# Changes to a minibinder against a Pseudonocardia UbiC-associated domain

The target was a UbiC transcription regulator-associated domain-containing protein from Pseudonocardia, possibly just one domain of it.

Target sequence: MSHPTSVHGLRRDQDRLIRLLRDSDSATKTLSGWTGSPINLRMVSRRDDMLADSEFADLDLWRTAPVQRREVCLLDARGTVLSAATSVVVLSRLPRAAASELCETDIPLGLVLARLQVRRHTLEVIRKAWAGGEETEVLFEVTARMDIGGIPVAMVHEKYTEDAVHSAVPEAQP

Starting 78-residue minibinder: MTEEERKRELAKLYIEIAKFILGDPEYIDEFKEIMLKAAEKMSEEELRAFFVFLLEKDYEEDLTAKEIIEVARKKLGQ

Here is the predicted structure of the unmutated complex.
Amino acid sequence: MSHPTSVHGLRRDQDRLIRLLRDSDSATKTLSGWTGSPINLRMVSRRDDMLADSEFADLDLWRTAPVQRREVCLLDARGTVLSAATSVVVLSRLPRAAASELCETDIPLGLVLARLQVRRHTLEVIRKAWAGGEETEVLFEVTARMDIGGIPVAMVHEKYTEDAVHSAVPEAQP
Amino acid sequence: MTEEERKRELAKLYIEIAKFILGDPEYIDEFKEIMLKAAEKMSEEELRAFFVFLLEKDYEEDLTAKEIIEVARKKLGQ
Repeated sequence: MSHPTSVHGLRRDQDRLIRLLRDSDSATKTLSGWTGSPINLRMVSRRDDMLADSEFADLDLWRTAPVQRREVCLLDARGTVLSAATSVVVLSRLPRAAASELCETDIPLGLVLARLQVRRHTLEVIRKAWAGGEETEVLFEVTARMDIGGIPVAMVHEKYTEDAVHSAVPEAQP
Repeated sequence: MTEEERKRELAKLYIEIAKFILGDPEYIDEFKEIMLKAAEKMSEEELRAFFVFLLEKDYEEDLTAKEIIEVARKKLGQ
């Protein structure tokens, strides 16, 4: 019979995944290693906008700037949703060709930024405090800032599902 | 790492990023010279602001590679 995953095992896996995400410049690479699966991106929405006043401080800005807002899901090869992410990308702080590529194609943001040697800085992790419950799809959330050469260029907010935590490649133990 | 070492690393990175904008090796070499001079004259924070200025100007005005170099030289000379 199928048995519930122990709360201690789930929390251990959650803590390990969070640590891996904090130490990585790429959530996609982290999830690929975590699951042992290729990771697919599903674009939910993309729109042009202006930076909101509440967003200035984290991006080291004194005034509004043109941004692209993106909503995506990251999935494993079977179509399991591992995370849902939103991002705000400061287009005027990217090479114009890169900004145009983000606006004109469905290229993953992570690929564009990796070519520019992005660094990812985890600013906040919020754990959902449900122990033993199965009522929530989201177990933790990560807020990160993406910098290129010390220049903040994007903010990312990622919501990680219970399925993501459960999708760890099993490690052999007697 | 010293401020001078950090500025040198930043200048290298900004030159690499500028390759996505400039394309032509001659303009890339010219930009390298500009960035090295900027790094000598500016603090780390001023160097970042200088590069951000060029990116924003290019974004706003859709500059050619030649125009980017001209704007950069003008800004550096002030």

The site centered on three stretches of the target: L91 to A99, R115 to Q117, and I148 to I151. The binder met them with helices 1 and 3 and the loop after helix 3.

All structures and outcomes here were model predictions, and none was tested experimentally. Each mutant was made from, and compared with, the best binder so far, called the baseline.

## E to S at position 56, D to A at position 58

In helix 3, E56 lay against target S92, while D58 formed a salt bridge with target R96. Changing both made predicted binding much weaker. The mutant had no reliable placement, perhaps because alanine could not pair with the arginine's charge, though either change could have been responsible.

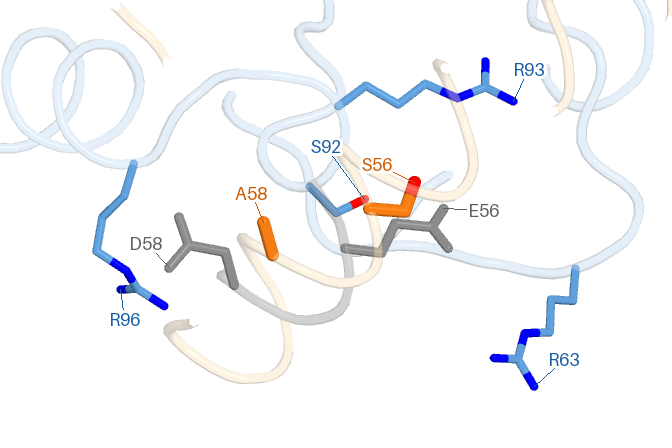
E to S at position 56 and D to A at position 58 near target S92 and R96, with old side chains gray, new ones orange and target residues blue. Each close-up shows one of several predicted models, with close polar atoms joined by dashes; the text counts only contacts that most of the models share.

## L to I at position 13

L13, in helix 1, touched target Q117 and G149. Isoleucine was predicted to stabilize the complex and became the baseline. It kept only the G149 contact, so added packing did not explain the gain.

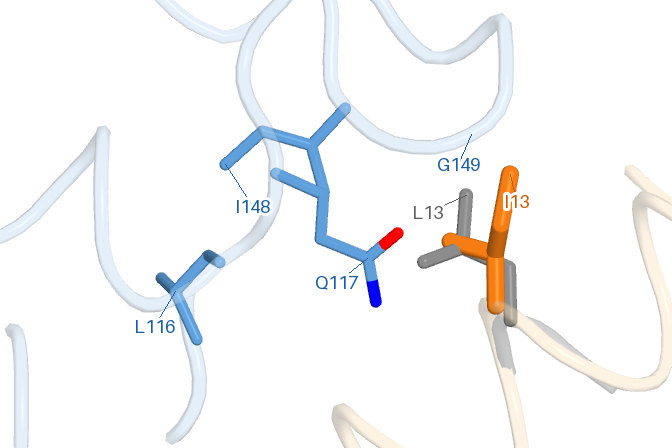
L to I at position 13 near target Q117 and G149.

## R to F at position 48

R48, in helix 3, rested on target G150 and I151. With phenylalanine, computed binding went down sharply. No convincing complex emerged, suggesting that a rigid ring could not follow this loop as a flexible, polar side chain could.

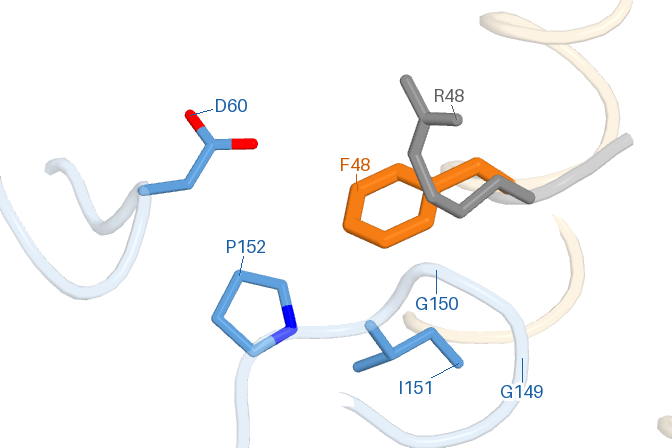
R to F at position 48 near target G150 and I151.

## F to Y at position 20, K to M at position 57

In the baseline, F20 of helix 1 contacted target L116, and K57 of helix 3 had no consistent partner. The mutant came out ahead in the prediction, and both changes were kept.

Y20 reached target P95 as well as L116, while M57 still lacked a partner. Binder D58 gained a hydrogen bond to the backbone of target R96, and binder L63 lost its backbone hydrogen bond to that arginine. Aromatic rings pack well on proline, so tyrosine may have helped, but its effect was not isolated.

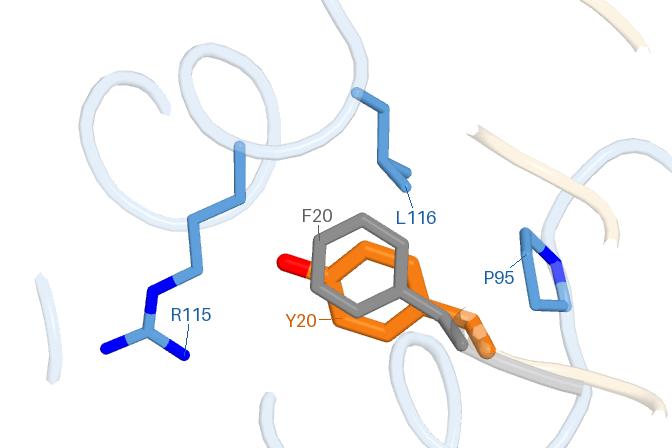
F to Y at position 20 near target P95 and L116.

## L to V at position 10, Y to I at position 14

Both helix 1 residues touched target G149, and Y14 also hydrogen-bonded to its backbone and lay against target I151. Predicted binding stayed about the same, and the baseline stood.

V10 only grazed G149, and I14 had no lasting contact. Binder I17 also left target P95 and I148, and binder D58 lost its bond to the target R96 backbone. The contacts did not explain why these losses cost so little.

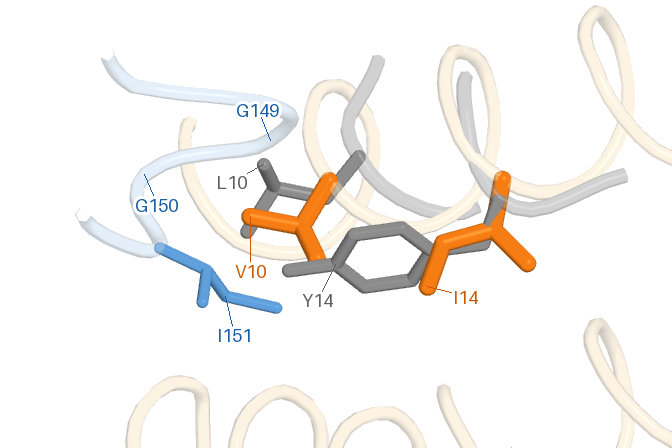
L to V at position 10 and Y to I at position 14 near target G149 and I151.

## F to Y at position 51, D to G at position 58

In helix 3, F51 brushed target I151, and D58 hydrogen-bonded with target R96. This mutant badly underperformed in silico. Its position on the target was uncertain. Glycine removed the carboxylate and may have loosened the helix, though the new hydroxyl at position 51 could also have hurt.

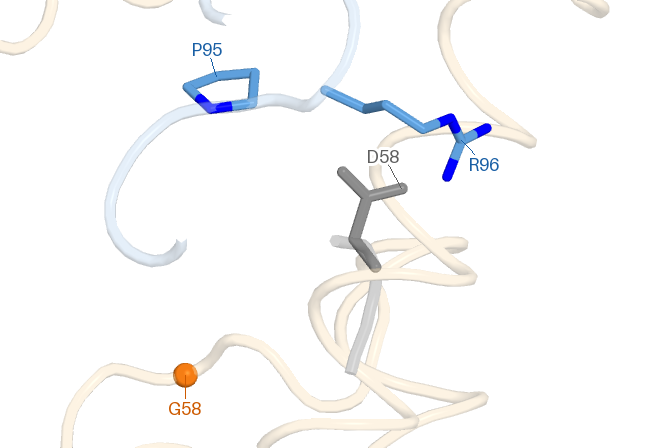
D to G at position 58, overlaid on the baseline pose near target P95 and R96.

## I to L at position 17, E to D at position 56

I17, in helix 1, packed against target P95, L116 and I148, and E56 touched target S92. Together, the changes were predicted to destabilize the complex severely.

L17 retained only L116, the shorter D56 scarcely reached S92, and binder R48 left target I151. Leucine branches farther from the backbone and may have fitted this hydrophobic patch poorly, but the shortened acid was equally suspect.

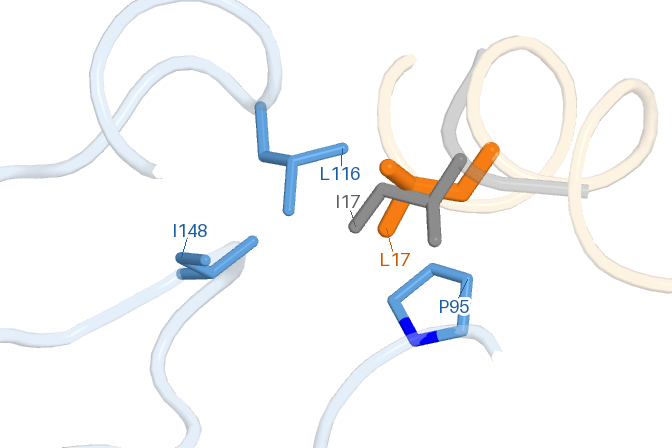
I to L at position 17 near target P95, L116 and I148.

## L to D at position 55

L55, in helix 3, sat against target R93 and P95. Predicted binding was far weaker with aspartate. The model found no dependable arrangement, probably because a charge had replaced the hydrophobic surface covering the proline, a cost the nearby arginine did not offset.

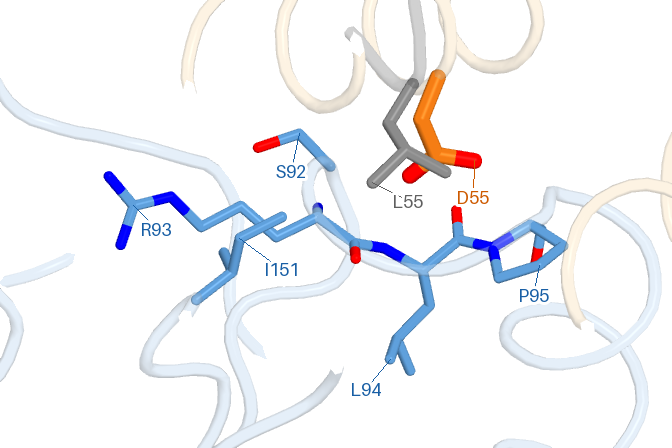
L to D at position 55, overlaid on the baseline pose near target R93 and P95.

## I to L at position 13, I to V at position 17

I13 touched target G149, while I17 spanned target P95, L116 and I148. The mutant came out level in the prediction and was not kept.

L13 contacted target Q117, I148 and G149, V17 held only P95, and binder Y20 gained a hydrogen bond to the target R115 backbone. Since leucine had been less favorable at position 13, valine may have compensated.

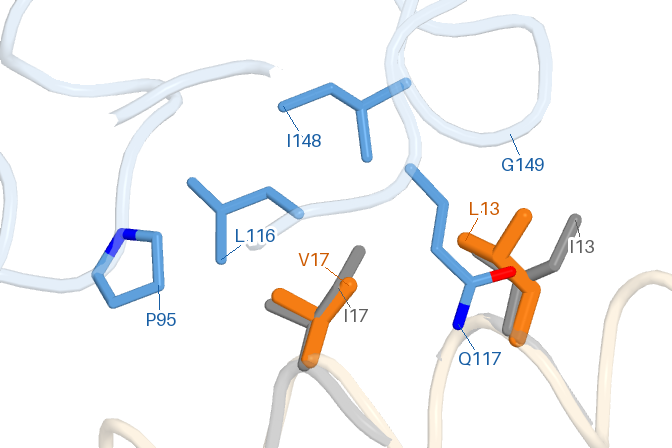
I to L at position 13 and I to V at position 17 near target P95, Q117, I148 and G149.

## Y to E at position 20, L to E at position 63

Y20 covered target P95 and L116, and L63, in the loop, lightly touched target R96. Computed binding went down steeply. The mutant had no well-defined binding mode. Trading two largely hydrophobic side chains for acids may have cost more packing than the nearby arginines could repay.

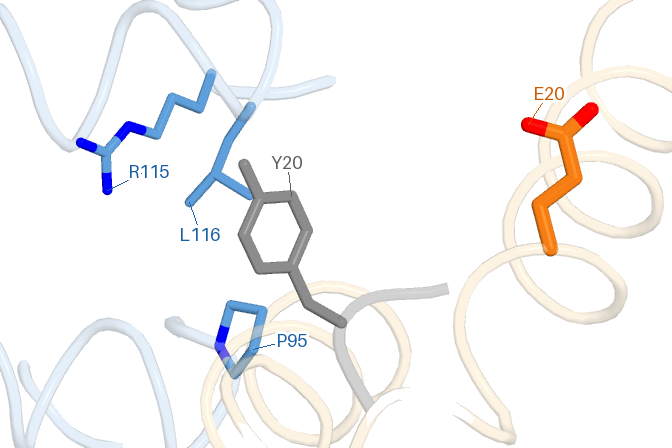
Y to E at position 20, overlaid on the baseline pose near target P95, R115 and L116.

## E to I at position 56

E56 lay against target S92. Isoleucine came out behind in the prediction. It made only glancing contact with S92, and binder D62 stopped packing against target R96. This polar edge seemed to prefer glutamate's reach and charge, consistent with the earlier serine and aspartate mutants.

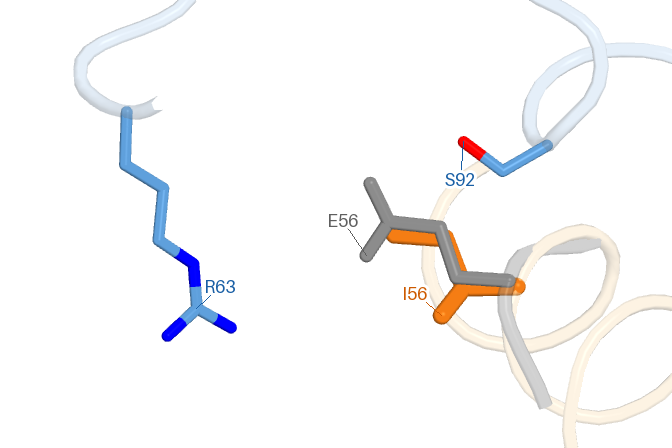
E to I at position 56 near target R63 and S92.

## L to Y at position 55, D to N at position 62

L55 contacted target R93 and P95, while D62, in the loop, lay against target R96 and formed a salt bridge with it. The mutant underperformed in silico by a wide margin.

Y55 added target L94, and N62 replaced the salt bridge with a hydrogen bond. Binder I17 lost target P95 and I148, and binder D58 lost its bond to the R96 backbone. The bulky ring may have shifted the binder, though the missing charge could also have mattered.

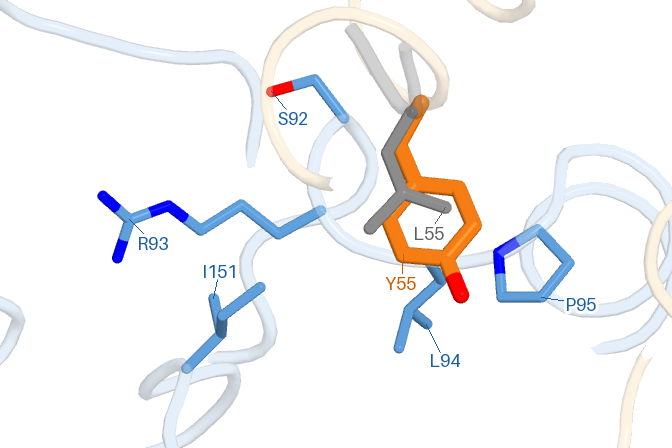
L to Y at position 55 near target R93, L94 and P95.

## D to G at position 62, K to E at position 66

D62 paired with target R96, whereas K66, in helix 4, had no regular target contact. Computed binding was essentially unchanged, so the baseline remained.

G62 hardly touched R96, and E66 found no partner. Unless the added acid compensated from a distance, the salt bridge was dispensable, which pointed toward Y55 as the previous mutant's likelier problem.

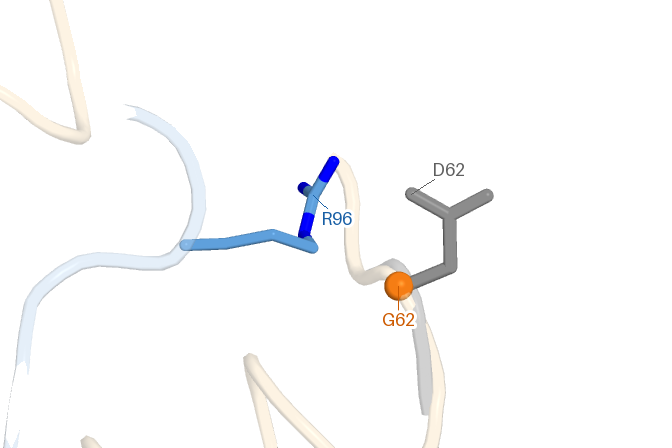
D to G at position 62 near target R96.

## Y to E at position 20, D to S at position 58

Y20 rested on target P95 and L116, and D58 hydrogen-bonded with target R96. The pair was predicted to destabilize the complex.

E20 kept both contacts and formed a salt bridge with target R115, and binder E56 formed another with target R93. However, S58 had no stable contact, binder L55 left P95, and binder Y59 left target P66 and A99. The new charge pairs apparently could not make up for helix 3's poorer fit.

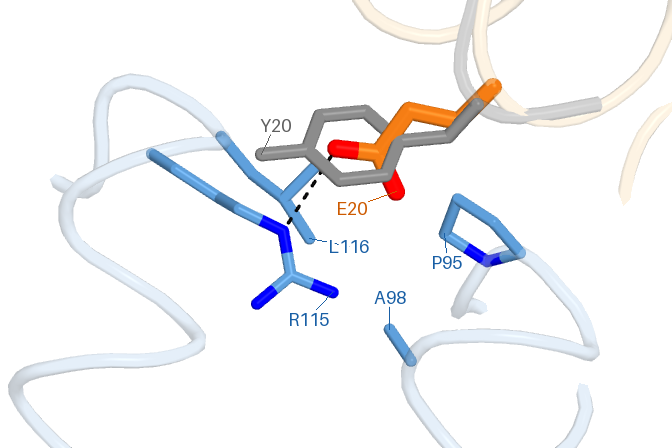
Y to E at position 20 near target P95, R115 and L116.

## I to V at position 17, I to F at position 68

I17 touched target P95, L116 and I148, while I68, in helix 4, had no persistent target contact. The mutant outperformed the baseline in silico and replaced it.

V17 kept P95 and L116, binder E16 gained target Q117, and F68 stayed out of steady contact. Valine preserved isoleucine's branching near the backbone with less bulk, perhaps letting helix 1 settle better. F68 might instead have helped the binder's own fold.

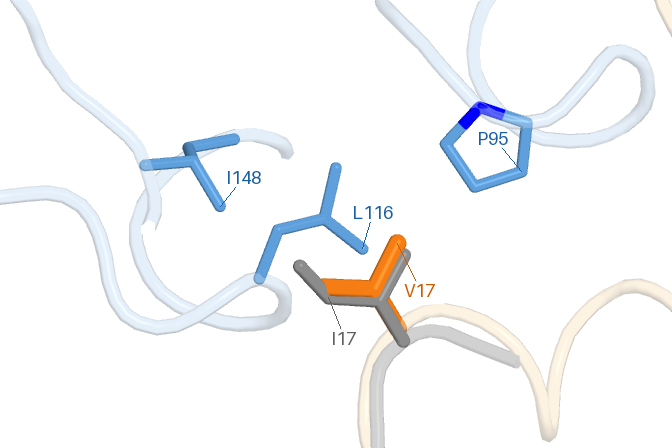
I to V at position 17 near target P95, L116 and I148.

## R to Q at position 48

R48 lay along target G150 and I151. With glutamine, predicted binding was neither clearly stronger nor weaker, and arginine stayed.

Q48 retained G150, while binder F51 packed against I151 and binder I13 reached target Q117. Given the phenylalanine result, a flexible polar side chain seemed more important here than positive charge.

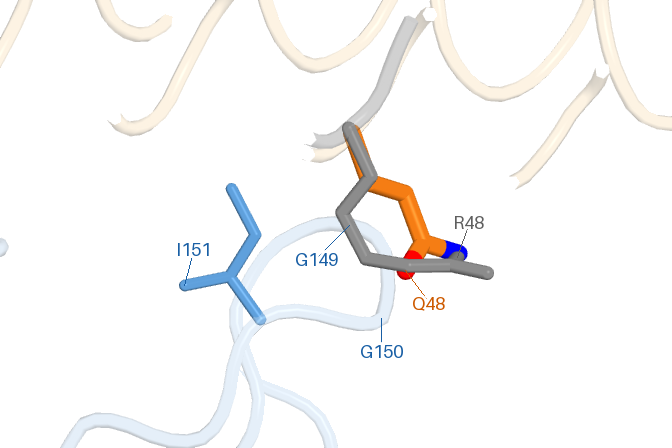
R to Q at position 48 near target G149, G150 and I151.

## The final design

Best design overall: MTEEERKRELAKIYIEVAKYILGDPEYIDEFKEIMLKAAEKMSEEELRAFFVFLLEMDYEEDLTAKEFIEVARKKLGQ

It carried L to I at position 13, I to V at position 17, F to Y at position 20, K to M at position 57 and I to F at position 68. Its predicted binding was much stronger than the starting design's, and its interface was modeled with confidence.

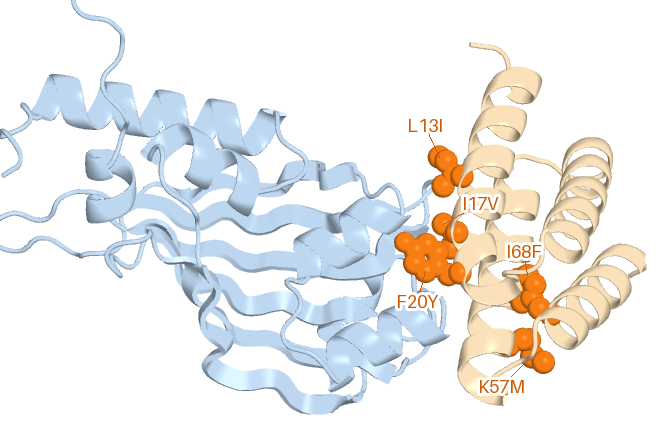
The final complex, with the target pale blue, the binder pale orange and the changed side chains as orange spheres.

## What the target wanted

The predictions favored hydrophobic cover over target P95 and L116, supplied by binder V17, Y20, I21 and L55. They favored valine or isoleucine at position 17, an aromatic at position 20 and leucine at position 55, although only aspartate was tried alone at any of these. Isoleucine was preferred at position 13, beside target G149.

Along helix 3, they favored a flexible polar residue at position 48, glutamate at position 56 and aspartate at position 58, facing target R96. Every mutant lacking D58 fell behind, though each carried a second change. Binder Y59 contacted target P66, L91, S92 and A99 but was never varied. Positions 10, 14 and 62 appeared more forgiving.

The changes to avoid, by these predictions, were a ring at position 48, an acid at position 55, isoleucine at position 56, and probably tyrosine at position 55 or glutamate at position 20. Despite the site's arginines, extra salt bridges did not guarantee stronger computed binding.